# Designing a minibinder against a DUF3800 domain-containing protein

The target is a DUF3800 domain-containing protein from the Terrabacteria group.

Target sequence: MTARHVYVDETKHRDYLMVAAVVLGEDLTSARGVVQDLLKPGQQHLHMKDEADGRKETIAKTLAAADLRATVYDAGRRHHTQVLARAACLSALVDDLAASDVETLIVLDQDETLVQSDRRLLYHAVRAAGREATLRYEHRRAAAERLLGIPDAFAWCWAKGGYWRSHIRSVITVQTV

Starting binder sequence: KKDDDDEEIKFIIRDILILMYFALAEKDDGNDDLIKKLFKLIRNVKSGSTTSAKKVLIELKLILAN

Folding the sequences together gives this model.
């Protein structure tokens, strides 16, 4: 079965940042419980920018206290287009994940305009790494895969910086892209 | 210093390689082997890699010549 699940989201308001949260298969039930407990009644998924500041703090601190870890692929503003920045981030993500032969599923936050381009790039990057049998990818909407709320929250906090970044720094690794 | 300049050049080269990938993928004309070689080069220009920008350009030149 899949030993490693990677939940991916990005923020591009100022700097282009891609966040990949790694959840081991043995930790999936616990991670889902953590996210479920943060949802308000009737709320389908976490979306950090829609939350009041008090809720944002609770979400960030809870995810970090649960030791939910992620890598920030920091493309900054050094790429001419967001399409290039995204491609650089996805390439770096695949390279990092391909460093081991652990069976992996990448779950990307679904944007209909990006699905085909993402899948084409991932196909070639994974094939170049020799991992096509064990490194798979799919797109999901956040409502269908609540664990996408993890990279969403981390991306918001990291992009905001300062006080917000301080809540999650202990579980974040940063890579310049 | 030279190490900082080499890293900046590698970022530029990676963007060029990605642009080449987009151009080749759009044509869909059996360039899978070339695209595979391009992605292997992209891995070599990753931040913190030991491969120099000059070595990456030399390898790209050889790939395109063949």
């Amino acid at each position: 079965m899949t030993a490693r699940h990677v939940y991916v989201d990005e923020t591009k308001h100022r700097d282009y940042l891609m966040v990949a949260a790694v959840v081991l298969g043995e930790d999936l039930t616990s991670a889902r419980g953590v996210v479920q407990d943060l949802l308000k009644p009737g709320q389908q998924h976490l979306h950090m920018k829609d939350e009041a500041d008090g809720r944002k703090e609770t979400i960030a601190k809870t995810l970090a206290a649960a030791d939910l870890r992620a890598t920030v692929y920091d493309a900054g503003r050094r790429h001419h287009t967001q399409v290039l920045a995204r491609a650089a981030c996805l390439s770096a993500l695949v390279d990092d994940l391909a460093a081991s032969d652990v069976e992996t599923l990448i779950v990307l936050d679904q944007d209909e305009t990006l699905v085909q381009s993402d899948r084409r790039l991932l196909y070639h990057a994974v094939r170049a790494a020799g991992r096509e049998a064990t490194l798979r990818y799919e797109h999901r909407r956040a409502a269908a895969e609540r664990l996408l709320g993890i990279p969403d929250a981390f991306a918001w906090c990291w992009a905001k910086g300062g006080y917000w970044r301080s809540h999650i720094r202990s579980v974040i690794t940063v890579q310049t892209v | 210093k030279k190490d900082d300049d080499d890293e900046e050049i590698k970022f530029i080269i990676r963007d060029i390689l990605i642009l080449m990938y987009f151009a080749l993928a759009e044509k869909d004309d059996g360039n899978d082997d070339l695209i595979k070689k391009l992605f292997k080069l992209i891995r070599n220009v990753k931040s913190g890699s030991t491969t120099s920008a000059k070595k990456v350009l030399i390898e790209l030149k050889l790939i395109l010549a063949n």

All structures and binding effects here are computed, not measured.

## The acidic patch and its surroundings

What is the verdict on changing the binder's phenylalanine 11 to arginine, isoleucine 35 to lysine and lysine 46 to arginine? The original residues meet the target's Arg78, Thr176 and Val177; His124; and Asp95, respectively (residues numbered above 66 are always the target's).

Beneficial, by prediction, so this design becomes the parent sequence. Arg11 hydrogen-bonds to Arg78's backbone, and Lys35 stays against His124. Arg46 pairs with both Asp95 and Asp96, a plausible source of the gain.

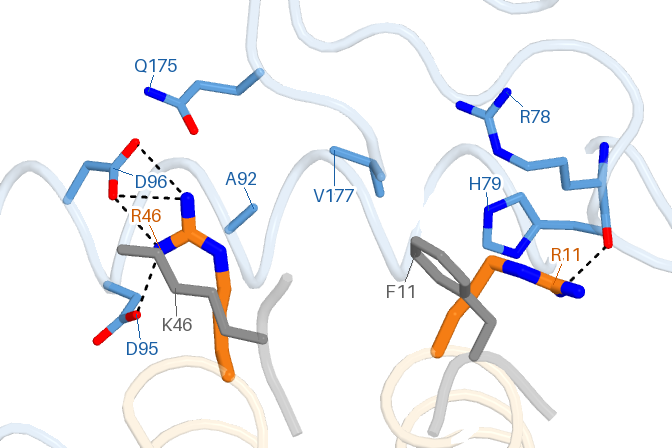
Phenylalanine 11 to arginine and lysine 46 to arginine near Arg78, Asp95 and Asp96, with old side chains gray, new ones orange and target residues blue. Throughout, dashed lines are the polar contacts of just the one model drawn; the discussion ignores those that don't recur across predictions.

Is there any binding benefit from phenylalanine 22 to glutamine, lysine 36 to aspartate and arginine 46 to tyrosine? Phe22 covers Val83, Leu84 and Ala87, Lys36 lies against Arg127, and Arg46 holds the aspartates.

None; they are a large predicted liability. Asp36 gains a salt bridge to Arg127, but Gln22 hardly reaches the hydrophobic patch and Tyr46 forms no salt bridges, losses that probably dominate.

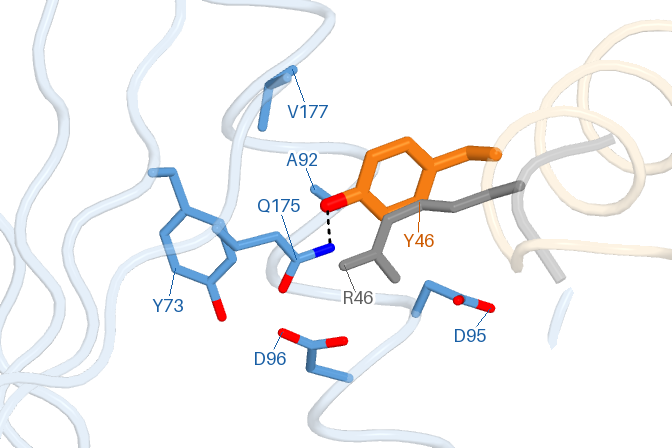
Arginine 46 to tyrosine beside Ala92, Asp95 and Asp96.

## The helical face around Arg120 and Leu84

Would alanine 25 to glutamate, lysine 36 to isoleucine and valine 56 to isoleucine mature affinity? Only Lys36 has steady target contact, beside the like-charged Arg127.

Yes, predicted affinity rises, making this the parent sequence. Glu25 pairs with Arg120, Ile36 rests on His124, Arg127 and Ala128, and Ile56 stays off the interface. Added attraction and relieved repulsion may both help.

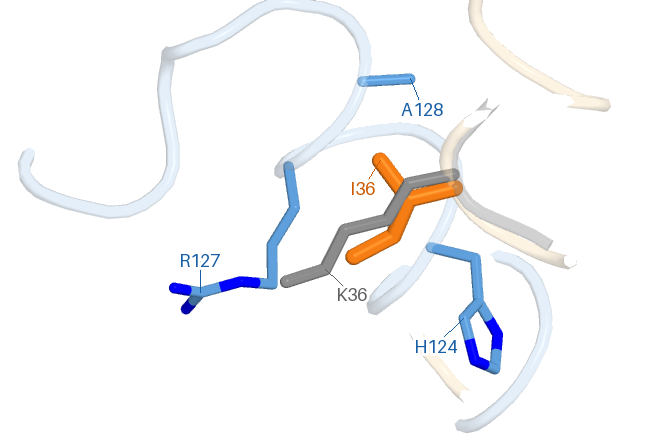
Lysine 36 to isoleucine beside His124, Arg127 and Ala128.

Does affinity rise or fall with aspartate 15 to alanine, tyrosine 21 to phenylalanine and phenylalanine 22 to histidine? Asp15 hydrogen-bonds to His79, Tyr21 to His124 and the backbone of Arg120 and Leu121, and Phe22 covers the hydrophobic patch.

Predicted affinity falls. Ala15 and Phe21 cannot make those bonds, and His22 keeps only Val83. Other substitutions at 15 and 21 prove tolerable, so position 22 is the likeliest cause.

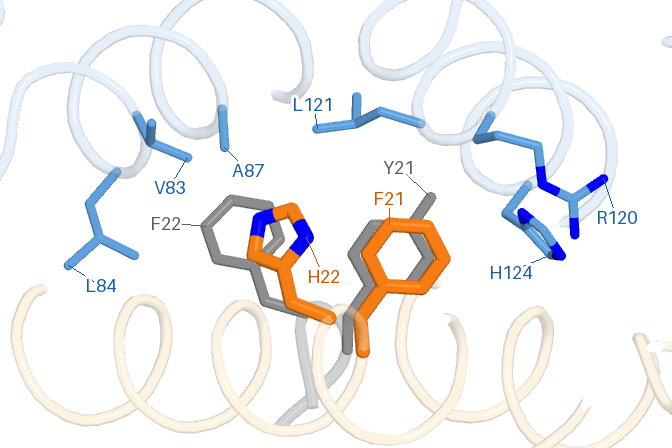
Tyrosine 21 to phenylalanine and phenylalanine 22 to histidine near Val83, Leu84, Arg120 and His124.

Would leucine 19 to phenylalanine, lysine 35 to tryptophan and arginine 43 to valine let the binder outcompete the parent sequence? Leu19 touches Leu84, Lys35 touches His124, and Arg43 pairs with Asp95.

No, it is expected to lose by a wide margin. Trp35 keeps His124, Val43 forfeits the salt bridge, and Phe19 only grazes Leu84. Asp15 and Phe22 also lose Leu84, suggesting that added bulk disturbs the fit.

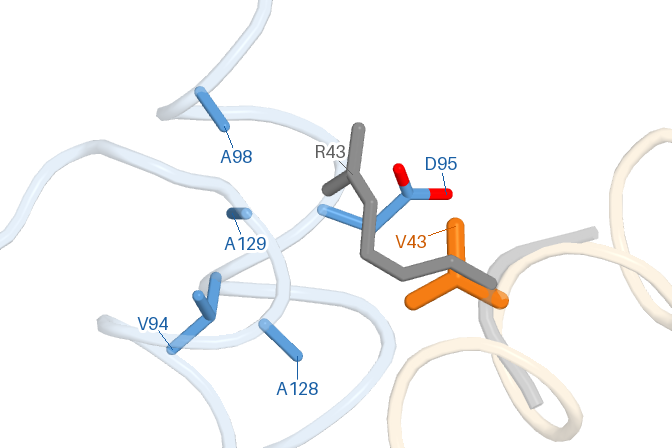
Arginine 43 to valine near Asp95, Ala128 and Ala129.

Do aspartate 15 to asparagine, phenylalanine 39 to tyrosine and arginine 46 to lysine compromise recognition? Asp15 bonds to His79, Phe39 sits on Leu121, His124 and Ala125, and Arg46 bridges the aspartates.

Yes, modelled recognition suffers. Asn15 keeps its hydrogen bond and Tyr39 adds one to Ser91, but Lys46 loses the salt bridges. Positive charge alone may not replace arginine's reach and broad tip.

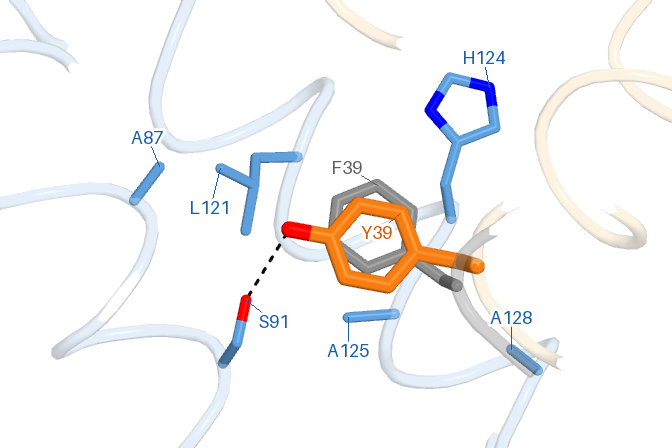
Phenylalanine 39 to tyrosine near Ser91, Leu121 and His124.

What is the verdict on isoleucine 18 to phenylalanine, glutamate 25 to aspartate and aspartate 28 to leucine? Ile18 contacts Leu84, Ala87 and Ala88, Glu25 pairs with Arg120, and Asp28 has no steady partner.

Neutral, by prediction, so the parent sequence stays. Phe18 trades Leu84 for Ser91, and Leu28 remains off the interface. Asp25 lets go of Arg120, but the binder's Glu26 takes over, perhaps compensating.

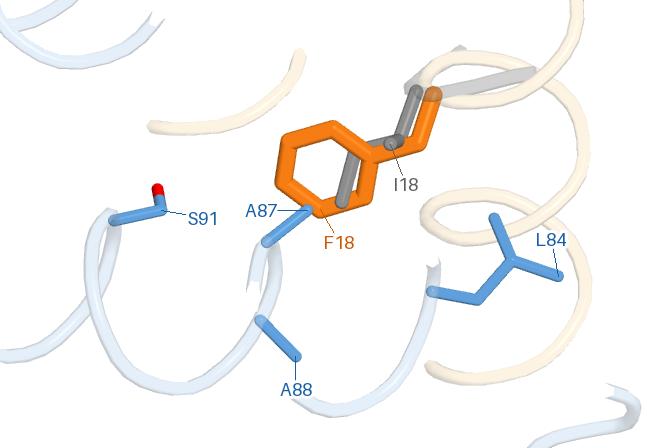
Isoleucine 18 to phenylalanine near Leu84, Ala87, Ala88 and Ser91.

Is there any binding benefit from leucine 19 to serine, aspartate 32 to glutamate and leucine 60 to valine? Leu19 touches Leu84, Asp32 hydrogen-bonds to His124, and Leu60 lies off the interface.

Yes, a predicted benefit, and all three pass into the parent sequence. Ser19 only brushes Leu84, and Val60 makes no steady contact. The longer Glu32 keeps its His124 bond and reaches Arg120, which may contribute.

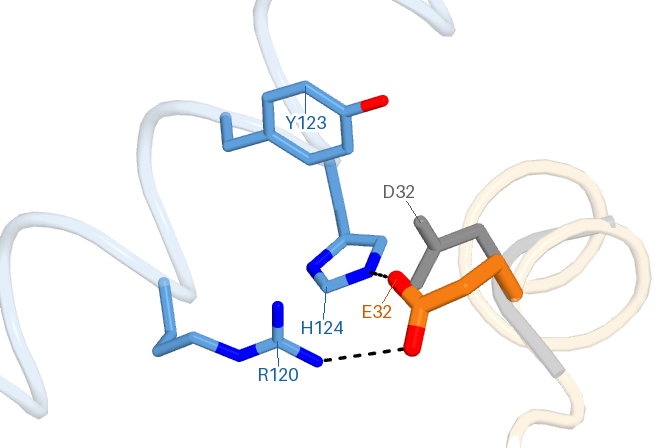
Aspartate 32 to glutamate beside Arg120 and His124.

## Across the central face to Asp95

Would glutamate 25 to aspartate, glutamate 32 to aspartate and arginine 43 to lysine mature affinity? Both glutamates pair with Arg120, and Arg43 with Asp95.

No, predicted affinity stays about flat. Asp25 retains Arg120, Asp32 keeps only His124, and neither Lys43 nor Arg46 forms a salt bridge with Asp95. These individual pairings appear dispensable, which weakens the case for Glu32 driving the previous gain.

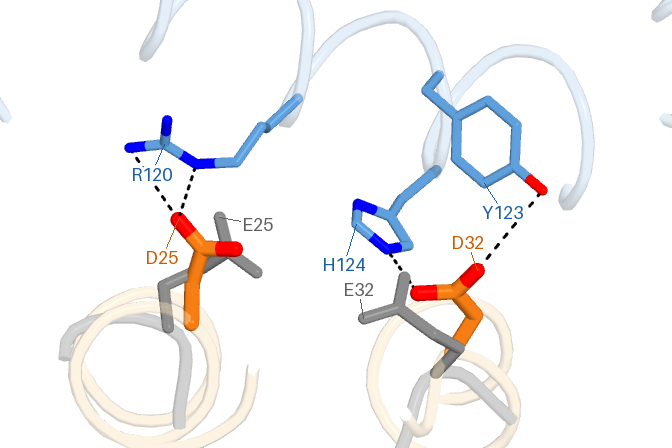
Glutamate 25 to aspartate and glutamate 32 to aspartate near Arg120 and His124.

Does the binder gain or lose affinity with aspartate 15 to glutamate, isoleucine 18 to phenylalanine and arginine 46 to tyrosine? The parent residues engage His79; Leu84, Ala87 and Ala88; and the aspartates, respectively.

It loses affinity in the model. Glu15 bonds to His80's backbone, Phe18 shifts toward Ser91, and Tyr46 swaps its salt bridges for a bond to Ala88's backbone. Since Phe18 was tolerated earlier, suspicion falls mainly on losing Arg46.

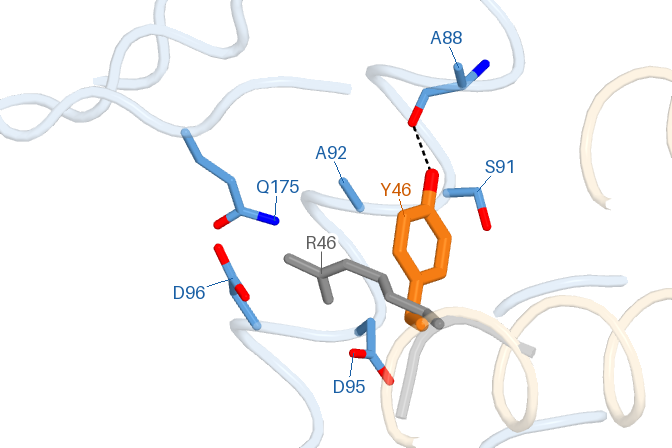
Arginine 46 to tyrosine near Ala88, Ser91, Asp95 and Asp96.

Would a design with tyrosine 21 to tryptophan, lysine 35 to arginine and arginine 43 to leucine outcompete the parent sequence? Tyr21 hydrogen-bonds around Arg120, Lys35 touches His124, and Arg43 pairs with Asp95.

Plausibly not; they are predicted to be evenly matched. Trp21 lies across Arg120, Leu121 and His124, Arg35 behaves like lysine, and Leu43 meets Ser91, Ala128 and Ala129. Nonpolar contact may offset the lost polar bonds.

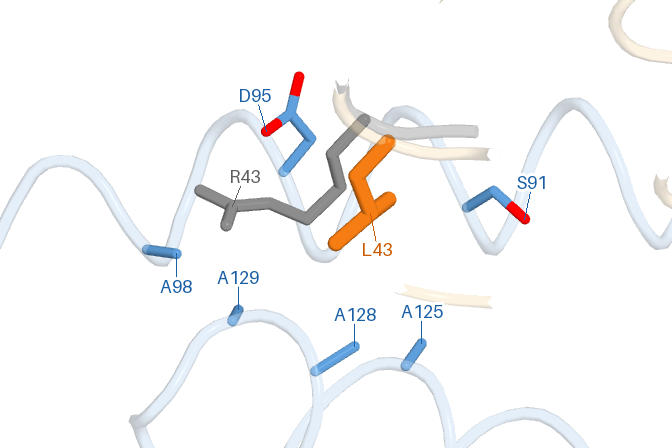
Arginine 43 to leucine near Ser91, Asp95, Ala128 and Ala129.

Do aspartate 15 to valine, glutamate 25 to aspartate and arginine 43 to tyrosine compromise recognition? Their current partners are chiefly His79, Arg120 and Asp95, respectively.

No, predicted recognition is essentially unaffected. Val15 loses the hydrogen bond, while Asp25 keeps its salt bridge. Tyr43 spreads over Ser91, Asp95, Ala128 and Ala129 and bonds to Ala125's backbone, perhaps replacing what the charge provided.

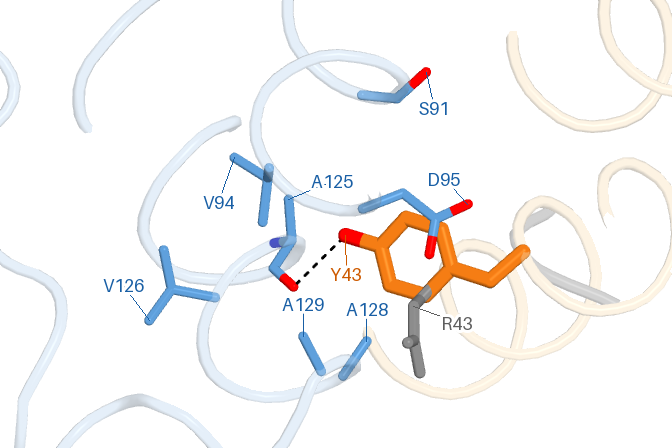
Arginine 43 to tyrosine near Ser91, Asp95 and Ala125.

## The aromatic contacts and their charged borders

What is the verdict on phenylalanine 22 to leucine, glutamate 25 to tryptophan and arginine 46 to histidine? These positions hold the Leu84 patch, Arg120 and the aspartates.

Detrimental, by prediction. Trp25 touches Ser117, Arg120 and Leu121, but Leu22 and His46 make only faint contact, probably for lack of reach. Tyr21's backbone bonds and Glu32's salt bridge also disappear.

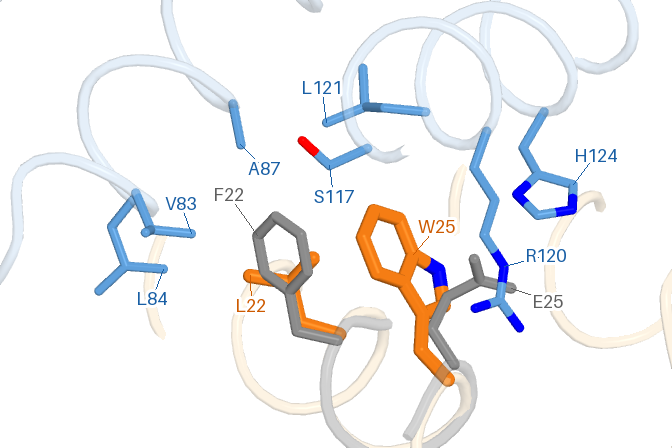
Phenylalanine 22 to leucine and glutamate 25 to tryptophan near Val83, Leu84 and Arg120.

Is there any binding benefit from tyrosine 21 to alanine, phenylalanine 39 to methionine and arginine 46 to threonine? Both rings lie on Leu121 and His124, while Arg46 holds the aspartates.

None; the predicted loss is large. The model cannot place this binder reliably, so its contacts are unknown. Removing both rings and the arginine plausibly leaves too little to anchor it.

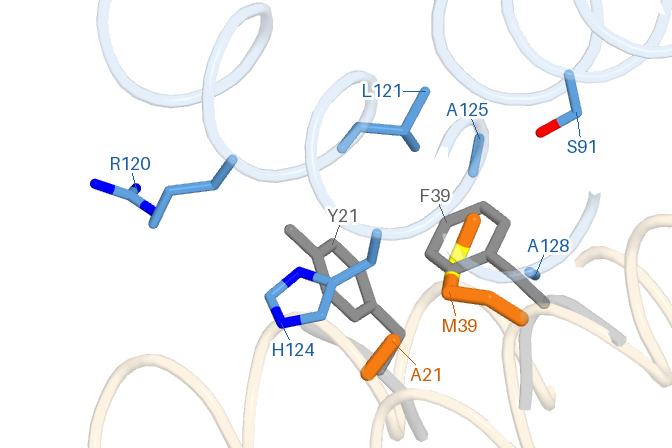
Tyrosine 21 to alanine and phenylalanine 39 to methionine near Leu121 and His124.

Would arginine 11 to isoleucine, phenylalanine 39 to tyrosine and arginine 46 to glutamate mature affinity? Arg11 touches Arg78, His79 and Val177, Phe39 covers Leu121, His124 and Ala125, and Arg46 bridges the aspartates.

No, they erode predicted affinity. Ile11 loses His79, and Tyr39 again bonds to Ser91. Glu46 scarcely meets Asp95, probably because like charges repel.

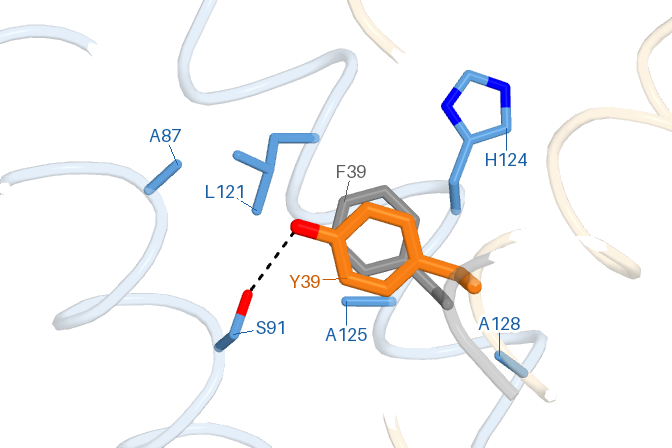
Phenylalanine 39 to tyrosine beside Ser91, His124 and Ala125.

Does affinity rise or fall with lysine 35 to serine, lysine 40 to tyrosine and arginine 43 to tyrosine? The parent residues contact His124, Ala128, and Asp95 with Ala129, respectively.

Neither; predicted affinity is about unchanged. Ser35 keeps His124, Tyr40 skims Ala128, and Tyr43 repeats its broad contact. None of these positions seems to require positive charge.

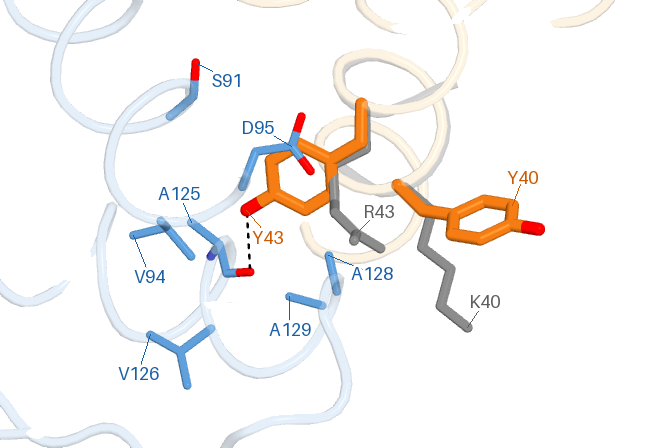
Lysine 40 to tyrosine and arginine 43 to tyrosine near Asp95, Ala125 and Ala128.

## What the target wants

The best design combines the substitutions of the first, third and eighth designs and is predicted to bind far better than the start.

Final binder sequence: KKDDDDEEIKRIIRDILISMYFALEEKDDGNEDLKIKLFKLIRNVRSGSTTSAKKILIEVKLILAN

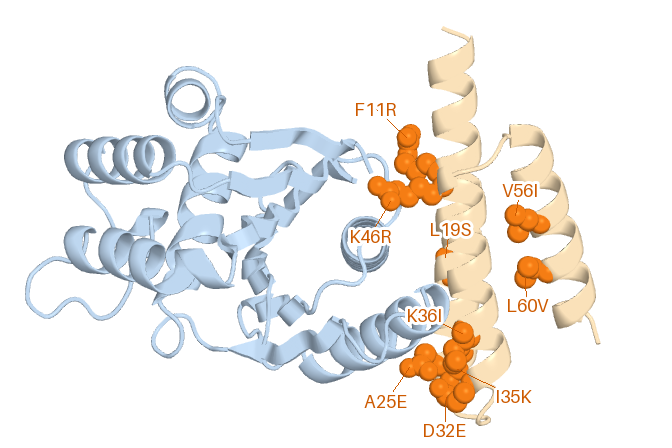
The final complex, with the target pale blue, the binder pale orange and side chains that differ from the start as orange spheres.

Substitutions always came in groups, so individual preferences are inferences. The predictions favor arginine at binder position 46, facing Asp95 and Asp96, and phenylalanine at 22, over Val83, Leu84 and Ala87. Around Leu121 and His124 they favor phenylalanine at 39 and tyrosine or tryptophan at 21. Isoleucine suits 18 and 36, and acidic residues at 25 and 32 complement Arg120.

Position 43 accepts arginine, lysine, leucine or tyrosine, and 15, 35 and 40 allow some variation. The predictions argue against replacing Arg46, Phe22 or Phe39, removing the ring at 21, or combining bulky aromatics at 19 and 35 with valine at 43.